Nanobody variants against a DUF1871 family protein

The target was a DUF1871 family protein from Gammaproteobacteria: MEAKERKLFKEIASILWNDWDPIGVNDGENEWNDEYDSYVPHIFRLVLEGKDASRIALYLSSTIEQSIGLSAYPQHDLKVANKIVEAKVRIFG

The starting nanobody, numbered sequentially along its chain: EVQLVESGGGLVQPGGSLRLSCAASGFTSSIKTMSWVRQAPGKGLEWVATIRFDRNRIDYVDSVKGRFTISRDNAKKSLYLQMNSLRAEDTAVYYCARIESLRHGFAYRGQGTLVTVSS

Predicted starting complex, target first:
Amino acid sequence: MEAKERKLFKEIASILWNDWDPIGVNDGENEWNDEYDSYVPHIFRLVLEGKDASRIALYLSSTIEQSIGLSAYPQHDLKVANKIVEAKVRIFG
Amino acid sequence: EVQLVESGGGLVQPGGSLRLSCAASGFTSSIKTMSWVRQAPGKGLEWVATIRFDRNRIDYVDSVKGRFTISRDNAKKSLYLQMNSLRAEDTAVYYCARIESLRHGFAYRGQGTLVTVSS
Repeated sequence: MEAKERKLFKEIASILWNDWDPIGVNDGENEWNDEYDSYVPHIFRLVLEGKDASRIALYLSSTIEQSIGLSAYPQHDLKVANKIVEAKVRIFG
Repeated sequence: EVQLVESGGGLVQPGGSLRLSCAASGFTSSIKTMSWVRQAPGKGLEWVATIRFDRNRIDYVDSVKGRFTISRDNAKKSLYLQMNSLRAEDTAVYYCARIESLRHGFAYRGQGTLVTVSS
């Protein structure tokens, strides 16, 4: 149980850095890869509660607009949310 | 070695216009996001505008929306800020920046160019 949760938590962090990156700072060489780590705990809770990709995408879009201060890209946020849900399914079986 | 050089600042009356330029050199990696930030006398840095690599995703601080336009020319490795309807509150040193981390406060930026808006 805890091992699968830790793996999912790390996978969410990786997805936010590699696939979400709403600021656009991941150039493949940037060492500050913890840029979005503060958002992982809430997303992790949504995923464990069984929320679907659409609900997770709304959090991603809201975070871009309200916390980061940039305009959201809802179609991309939905693609990212789908990857997060797929990771949970893969890890938890 | 990354270098950013701003130009185009000057003295202008309220309601006037200026166009700032930023020449970039020394980038060895793909850079997706460039920004303008400014520092008014006696104040901290304020973010002004960002252009993200992903096909002209552009964001502005509310105080400049409708008045300022950020753009880039990738072939010339240049970033621009067209500033119209200038106000006294826009007086600042303007820097172009390549932001590496907002969380950690790290960015490349140039020496700045001074914009003074005064009667």

Every structure and binding effect described here was computed, not measured.

The first variant of the binder had tyrosine in place of Ser30 and aspartate in place of both Leu102 and His104. On the target, Ser30 had grazed Asp27, Leu102 had touched Ile23 and Glu35, and His104 had touched Trp32 and Asp34. Predicted binding was far weaker, and the starting design remained the current lead. No reliable pose emerged. Acidic side chains beside target Asp34 and Glu35 may have been repelled, though no substitution was tested alone.

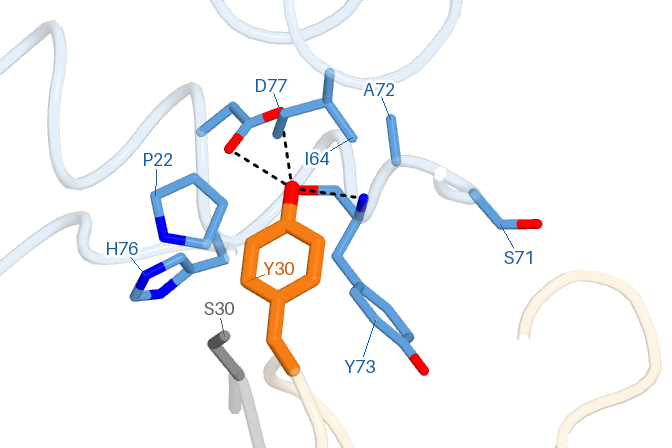
Tyrosine (orange) in place of Ser30 (gray), with the old binder overlaid on the new pose and target residues including Ser71, Tyr73 and His76 in blue. These views use one predicted model apiece and draw its polar contacts as dashes; the text goes by what most predictions agree on, which may be fewer bonds.

Next came tryptophan in place of Asp59, which had rested against target Leu70 and Ser71 and hydrogen-bonded to the serine's backbone and side chain. The computed effect was strongly unfavorable. The variant could not be placed with confidence, probably because a bulky ring could not reproduce those bonds.

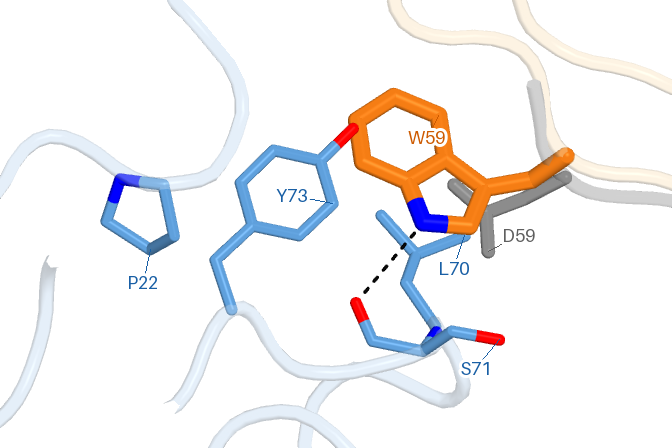
Tryptophan in place of Asp59, with target Leu70, Ser71 and Tyr73.

Leucine in place of Glu100 came with arginine in place of His104. The backbone of Glu100 had bonded to target Asn30, while His104 had lain against target Trp32 and hydrogen-bonded to Asp34. The modelled interface was likely better, and this variant became the current lead. Leu100 kept the backbone bond and added packing against Asn30; Arg104 stayed on Trp32 and formed a salt bridge with Asp34. A more positive loop plausibly suited this acidic surface, though neither substitution could be credited alone.

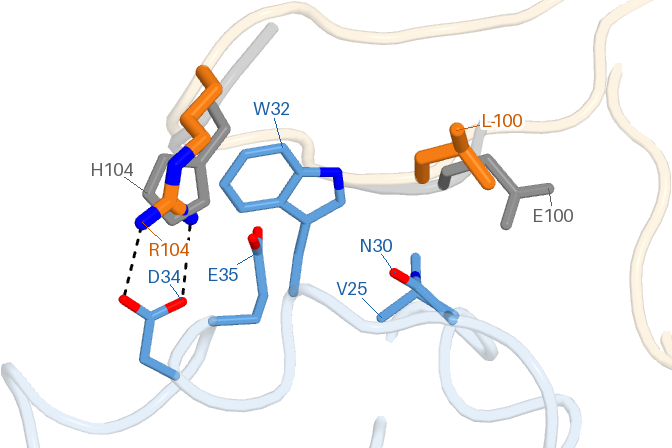
Leucine in place of Glu100 and arginine in place of His104, with target Asn30, Trp32 and Asp34.

Histidine was tried in place of Arg57, which in the current lead only brushed target Pro22 and Tyr73. The variant was predicted to bind about equally well and was not kept. His57 hydrogen-bonded to target Ser71 and leaned on Tyr73, but binder Lys32 lost its packing against target Asp27, perhaps offsetting the gains.

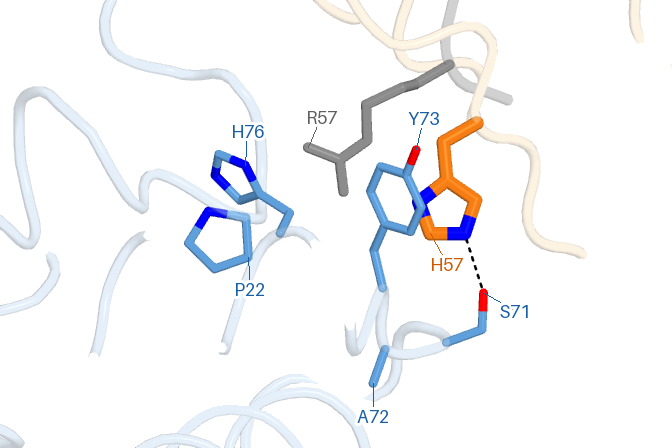
Histidine in place of Arg57, with target Pro22, Ser71 and Tyr73.

Tryptophan went in place of Thr33, a hydrogen-bond partner of the target backbone at Gly24. Modelled binding was far weaker. No dependable pose was found, suggesting too little room for a large ring so near the target's main chain.

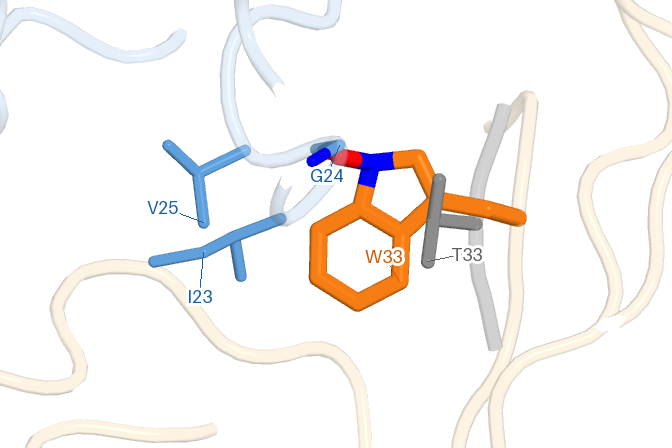
Tryptophan in place of Thr33, with target Ile23, Gly24 and Val25.

Another variant combined phenylalanine in place of Ser29, histidine in place of Arg57 and leucine in place of Ala107. Ser29 had skimmed target Glu29, Arg57 had skimmed Pro22 and Tyr73, and Ala107 had no lasting contact. The predicted effect was favorable, and all three entered the current lead. His57 packed against target Tyr73, while Phe29 and Leu107 made no steady contact. Elsewhere, binder Arg55 gained a bond to the backbone of target Trp20. Since histidine alone had been neutral, the other substitutions probably contributed indirectly.

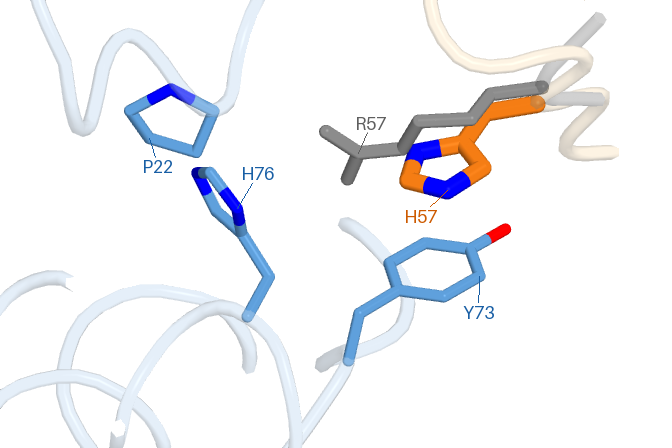
Histidine in place of Arg57, with target Pro22, Tyr73 and His76.

Glutamate in place of Asp59 lengthened the side chain that met target Leu70 and Ser71. The computed interface was likely worse than the current lead's. Glu59 made the same contacts, so these did not explain the loss; its extra length may have introduced strain.

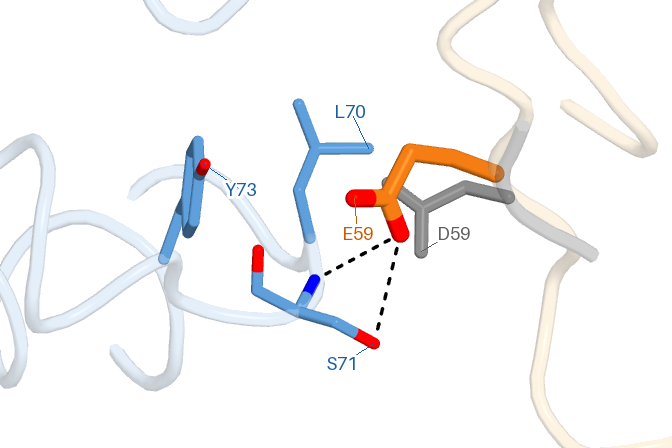
Glutamate in place of Asp59, with target Leu70 and Ser71.

Threonine in place of Asp59 was paired with histidine in place of Ser101. The old residues had hydrogen-bonded to target Ser71 and Glu35, respectively. Next to the current lead, the variant was predicted to bind worse. Thr59 touched only target Leu70. His101 reached target Trp32, Asp34 and Glu35, but binder Arg103 and Arg104 lost packing there. Either the missing Ser71 bonds or crowding in CDR3, the third binding loop, could have been responsible.

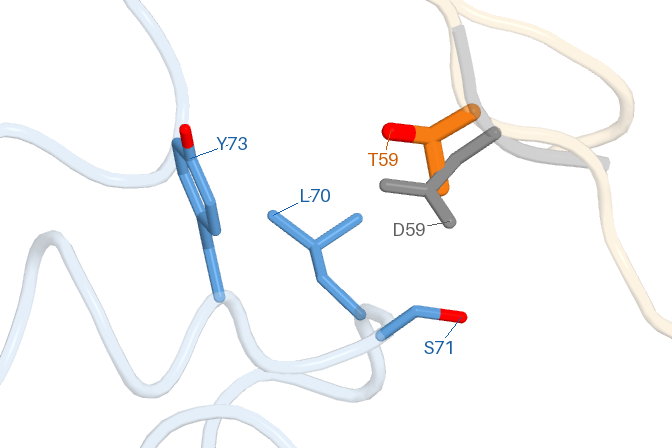
Threonine in place of Asp59, with target Leu70 and Ser71.

Tyrosine was put in place of Arg104, which had lain on target Trp32 and formed a salt bridge with Asp34. Expected binding was about the same, and arginine stayed. Tyr104 packed against both residues and hydrogen-bonded to Asp34, suggesting that a positive charge was not essential here.

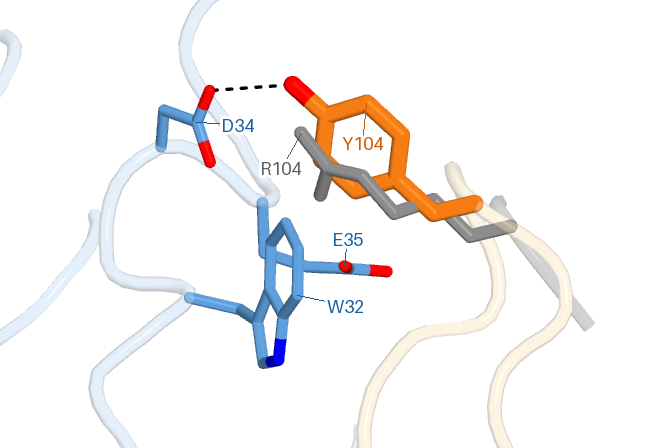
Tyrosine in place of Arg104, with target Trp32 and Asp34.

Tyrosine in place of Asp59 again altered the partner of target Leu70 and Ser71. The modelled effect was strongly unfavorable. Tyr59 retained only the Leu70 contact, consistent with a need for aspartate's short reach and bonding geometry at Ser71.

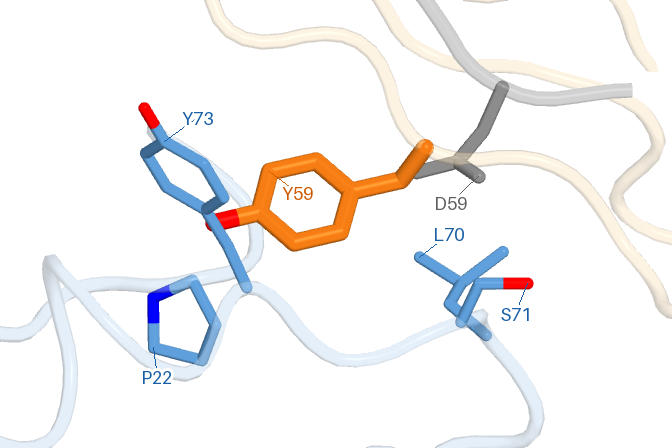
Tyrosine in place of Asp59, with target Leu70, Ser71 and Tyr73.

Histidine in place of Leu102 accompanied tyrosine in place of Arg104. Leu102 had sat against target Ile23, its backbone bonded to Glu35, and Arg104 had engaged target Trp32 and Asp34. The predicted interface was likely worse. His102 kept leucine's contacts and also reached target Ile68, while Tyr104 behaved as before. Because tyrosine alone had been neutral, a polar histidine among isoleucines was the likelier cause.

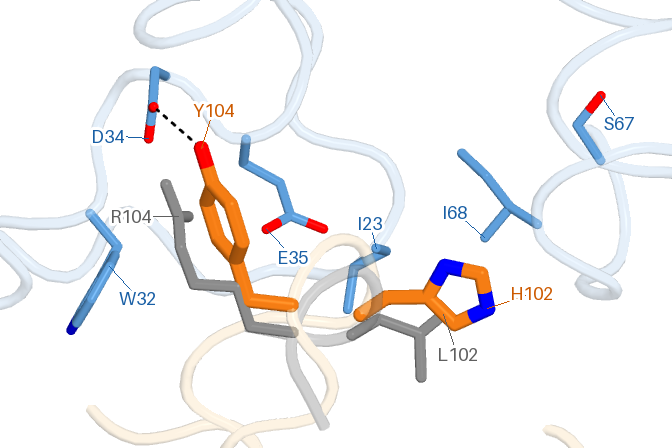
Histidine in place of Leu102 and tyrosine in place of Arg104, with target Ile23, Trp32, Asp34 and Ile68.

The following variant had leucine in place of Ile99, which had lightly touched target Val25, and phenylalanine in place of Leu100, whose backbone had bonded to target Asn30. It was predicted to bind far worse than the current lead. Leu99 remained marginal, Phe100 added packing against target Asn30 and Trp32, and binder Arg55 lost a hydrogen bond to target His76. These changes did not readily explain so large a drop.

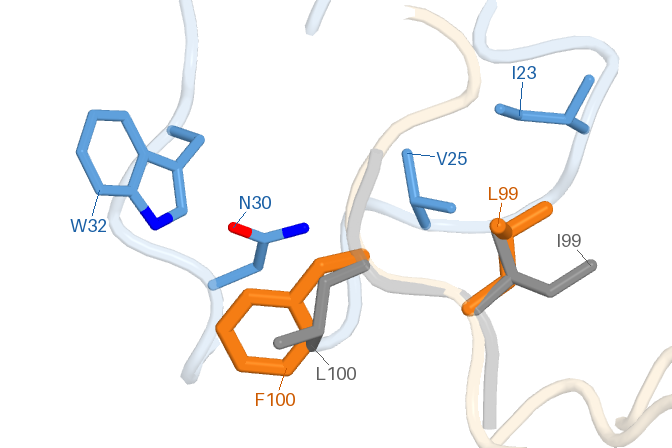
Leucine in place of Ile99 and phenylalanine in place of Leu100, with target Val25, Asn30 and Trp32.

Leucine in place of Ser101 came with tyrosine in place of Phe106. Ser101 had hydrogen-bonded to target Glu35, and Phe106 had rested on target Trp32. Computed binding was far weaker, with no trustworthy pose. Losing the serine hydroxyl may have mattered, but the two effects could not be separated.

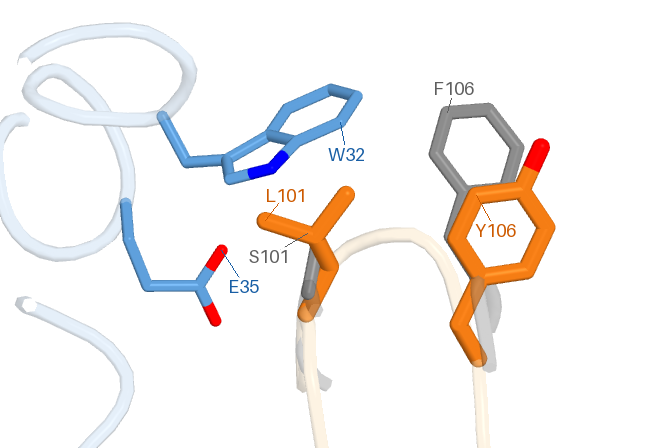
Leucine in place of Ser101 and tyrosine in place of Phe106, with target Trp32 and Glu35.

Leucine was tried in place of Ile58, which had only grazed target Tyr73. The predicted effect was favorable, and the variant became the current lead. Leu58 touched Tyr73 just as faintly, leaving the gain unexplained by contacts.

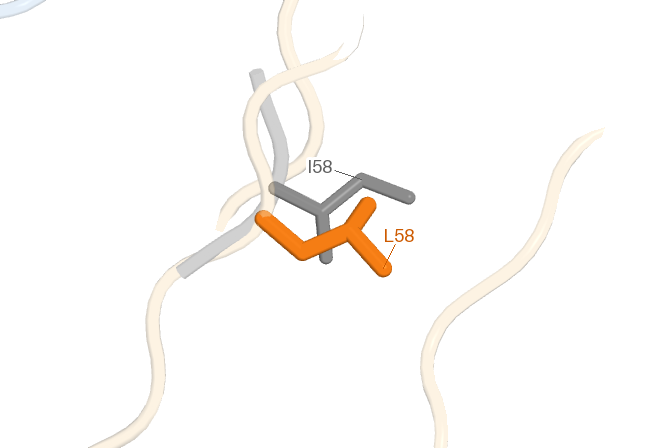
Leucine in place of Ile58, with no target residue near enough to draw.

Leucine in place of Ile99 was then combined with tyrosine in place of Leu102. Ile99 had brushed target Val25, and Leu102 had met target Ile23 and Glu35. The modelled interface was likely worse than the current lead's. Leu99 settled against Val25 and Tyr102 preserved the old contacts, so the cause was unclear. A larger, more polar ring may have suited Ile23 less well.

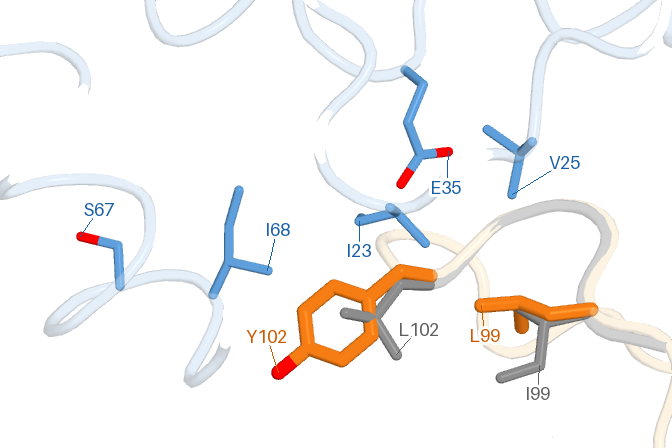
Leucine in place of Ile99 and tyrosine in place of Leu102, with target Ile23, Val25 and Glu35.

A further variant carried glutamate in place of Thr33, serine in place of Arg55 and phenylalanine in place of Leu100. On the target, Thr33 had bonded to Gly24, Arg55 to Asp19, Trp20 and His76, and Leu100 to Asn30. Next to the current lead, it was expected to bind far worse. No convincing pose emerged. Lost hydrogen bonds and added negative charge near an acidic target were both plausible causes.

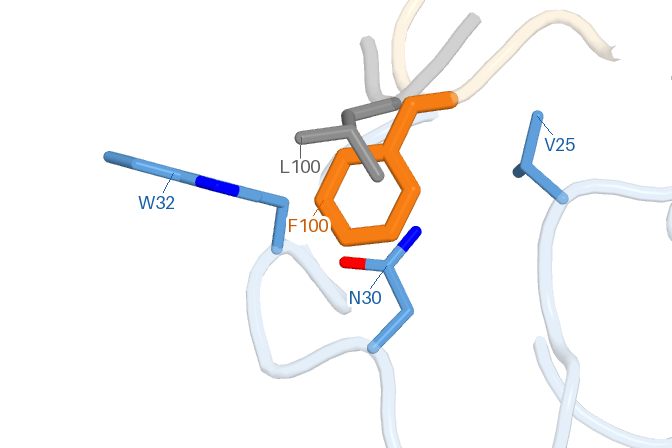
Phenylalanine in place of Leu100, with target Val25, Asn30 and Trp32.

Isoleucine went in place of Arg55, which had hydrogen-bonded to the target backbone at Asp19 and Trp20, and had both bonded to and packed against His76. Predicted binding was weaker. Ile55 made no lasting contact, presumably lacking arginine's reach and hydrogen-bond donors.

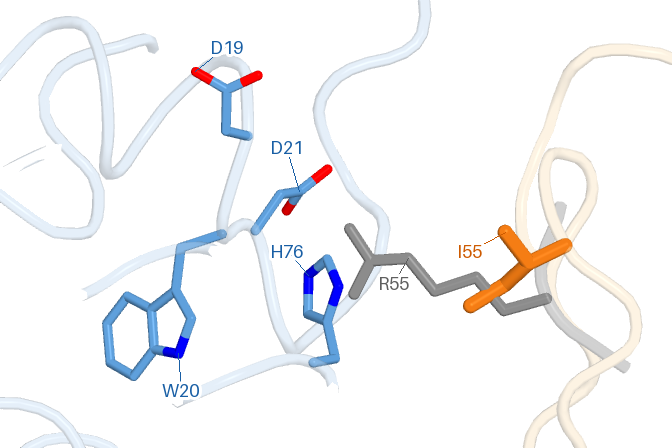
Isoleucine in place of Arg55, with target Asp19, Trp20 and His76.

Serine in place of Arg55, this time alone, changed the same partner of target Asp19, Trp20 and His76. The computed effect was unfavorable. Ser55 also had no steady contact, suggesting that polarity without length was insufficient.

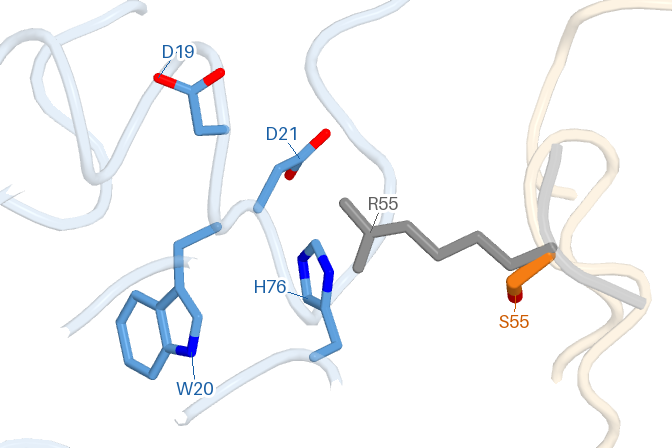
Serine in place of Arg55, with target Asp19, Trp20 and His76.

Tyrosine in place of Phe53 was combined with leucine in place of Ser101 and isoleucine in place of Leu102. On the target, Phe53 had lain against Asp27, Ser101 had bonded to Glu35, and Leu102 had met Ile23 and Glu35. The predicted interface was likely far worse, and the pose was uncertain. Both variants containing Leu101 had now fared this way, which cast suspicion on it without isolating it.

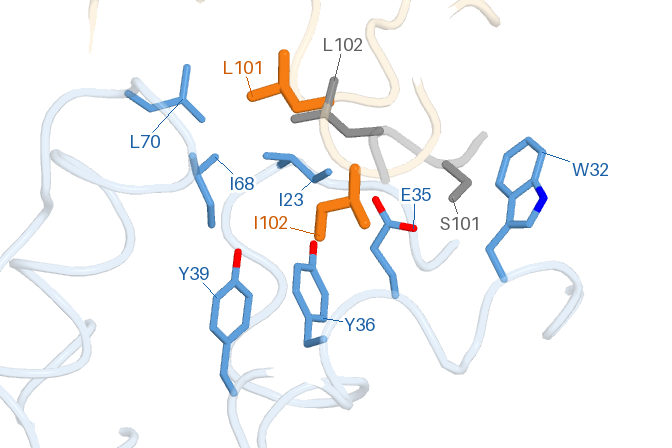
Leucine in place of Ser101 and isoleucine in place of Leu102, with target Ile23, Trp32 and Glu35.

The best design overall carried Phe29, His57, Leu58, Leu100, Arg104 and Leu107. It ranked far above the start in predicted binding, and its interface was modelled with moderate confidence.

Its sequence: EVQLVESGGGLVQPGGSLRLSCAASGFTFSIKTMSWVRQAPGKGLEWVATIRFDRNHLDYVDSVKGRFTISRDNAKKSLYLQMNSLRAEDTAVYYCARILSLRRGFLYRGQGTLVTVSS

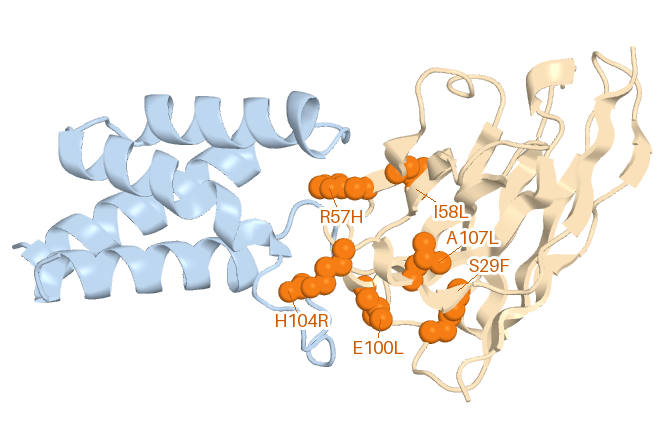
The whole final complex, with the target pale blue, the binder pale orange and side chains that differ from the start as orange spheres.

The predictions favored a binder that met the target's acidic residues with positive charges or hydrogen-bond donors: Lys32 and Arg98 at target Asp27, a small Ser101 at target Glu35, and Arg103 with either arginine or tyrosine at 104 facing target Asp34. They also favored nonpolar packing by Leu102 on target Ile23 and Phe106 on target Trp32. Elsewhere they preferred a short aspartate at 59 for target Ser71, a long arginine at 55 for target Asp19, Trp20 and His76, and a compact threonine at 33 beside target Gly24.

They disfavored every replacement tried at binder positions 33, 55 and 59. Evidence from combined substitutions also argued against acidic residues in CDR3, larger side chains at 101 and rings at 100 or 102. Additional contacts did not reliably improve predicted binding, whereas a substitution with almost no target contact could.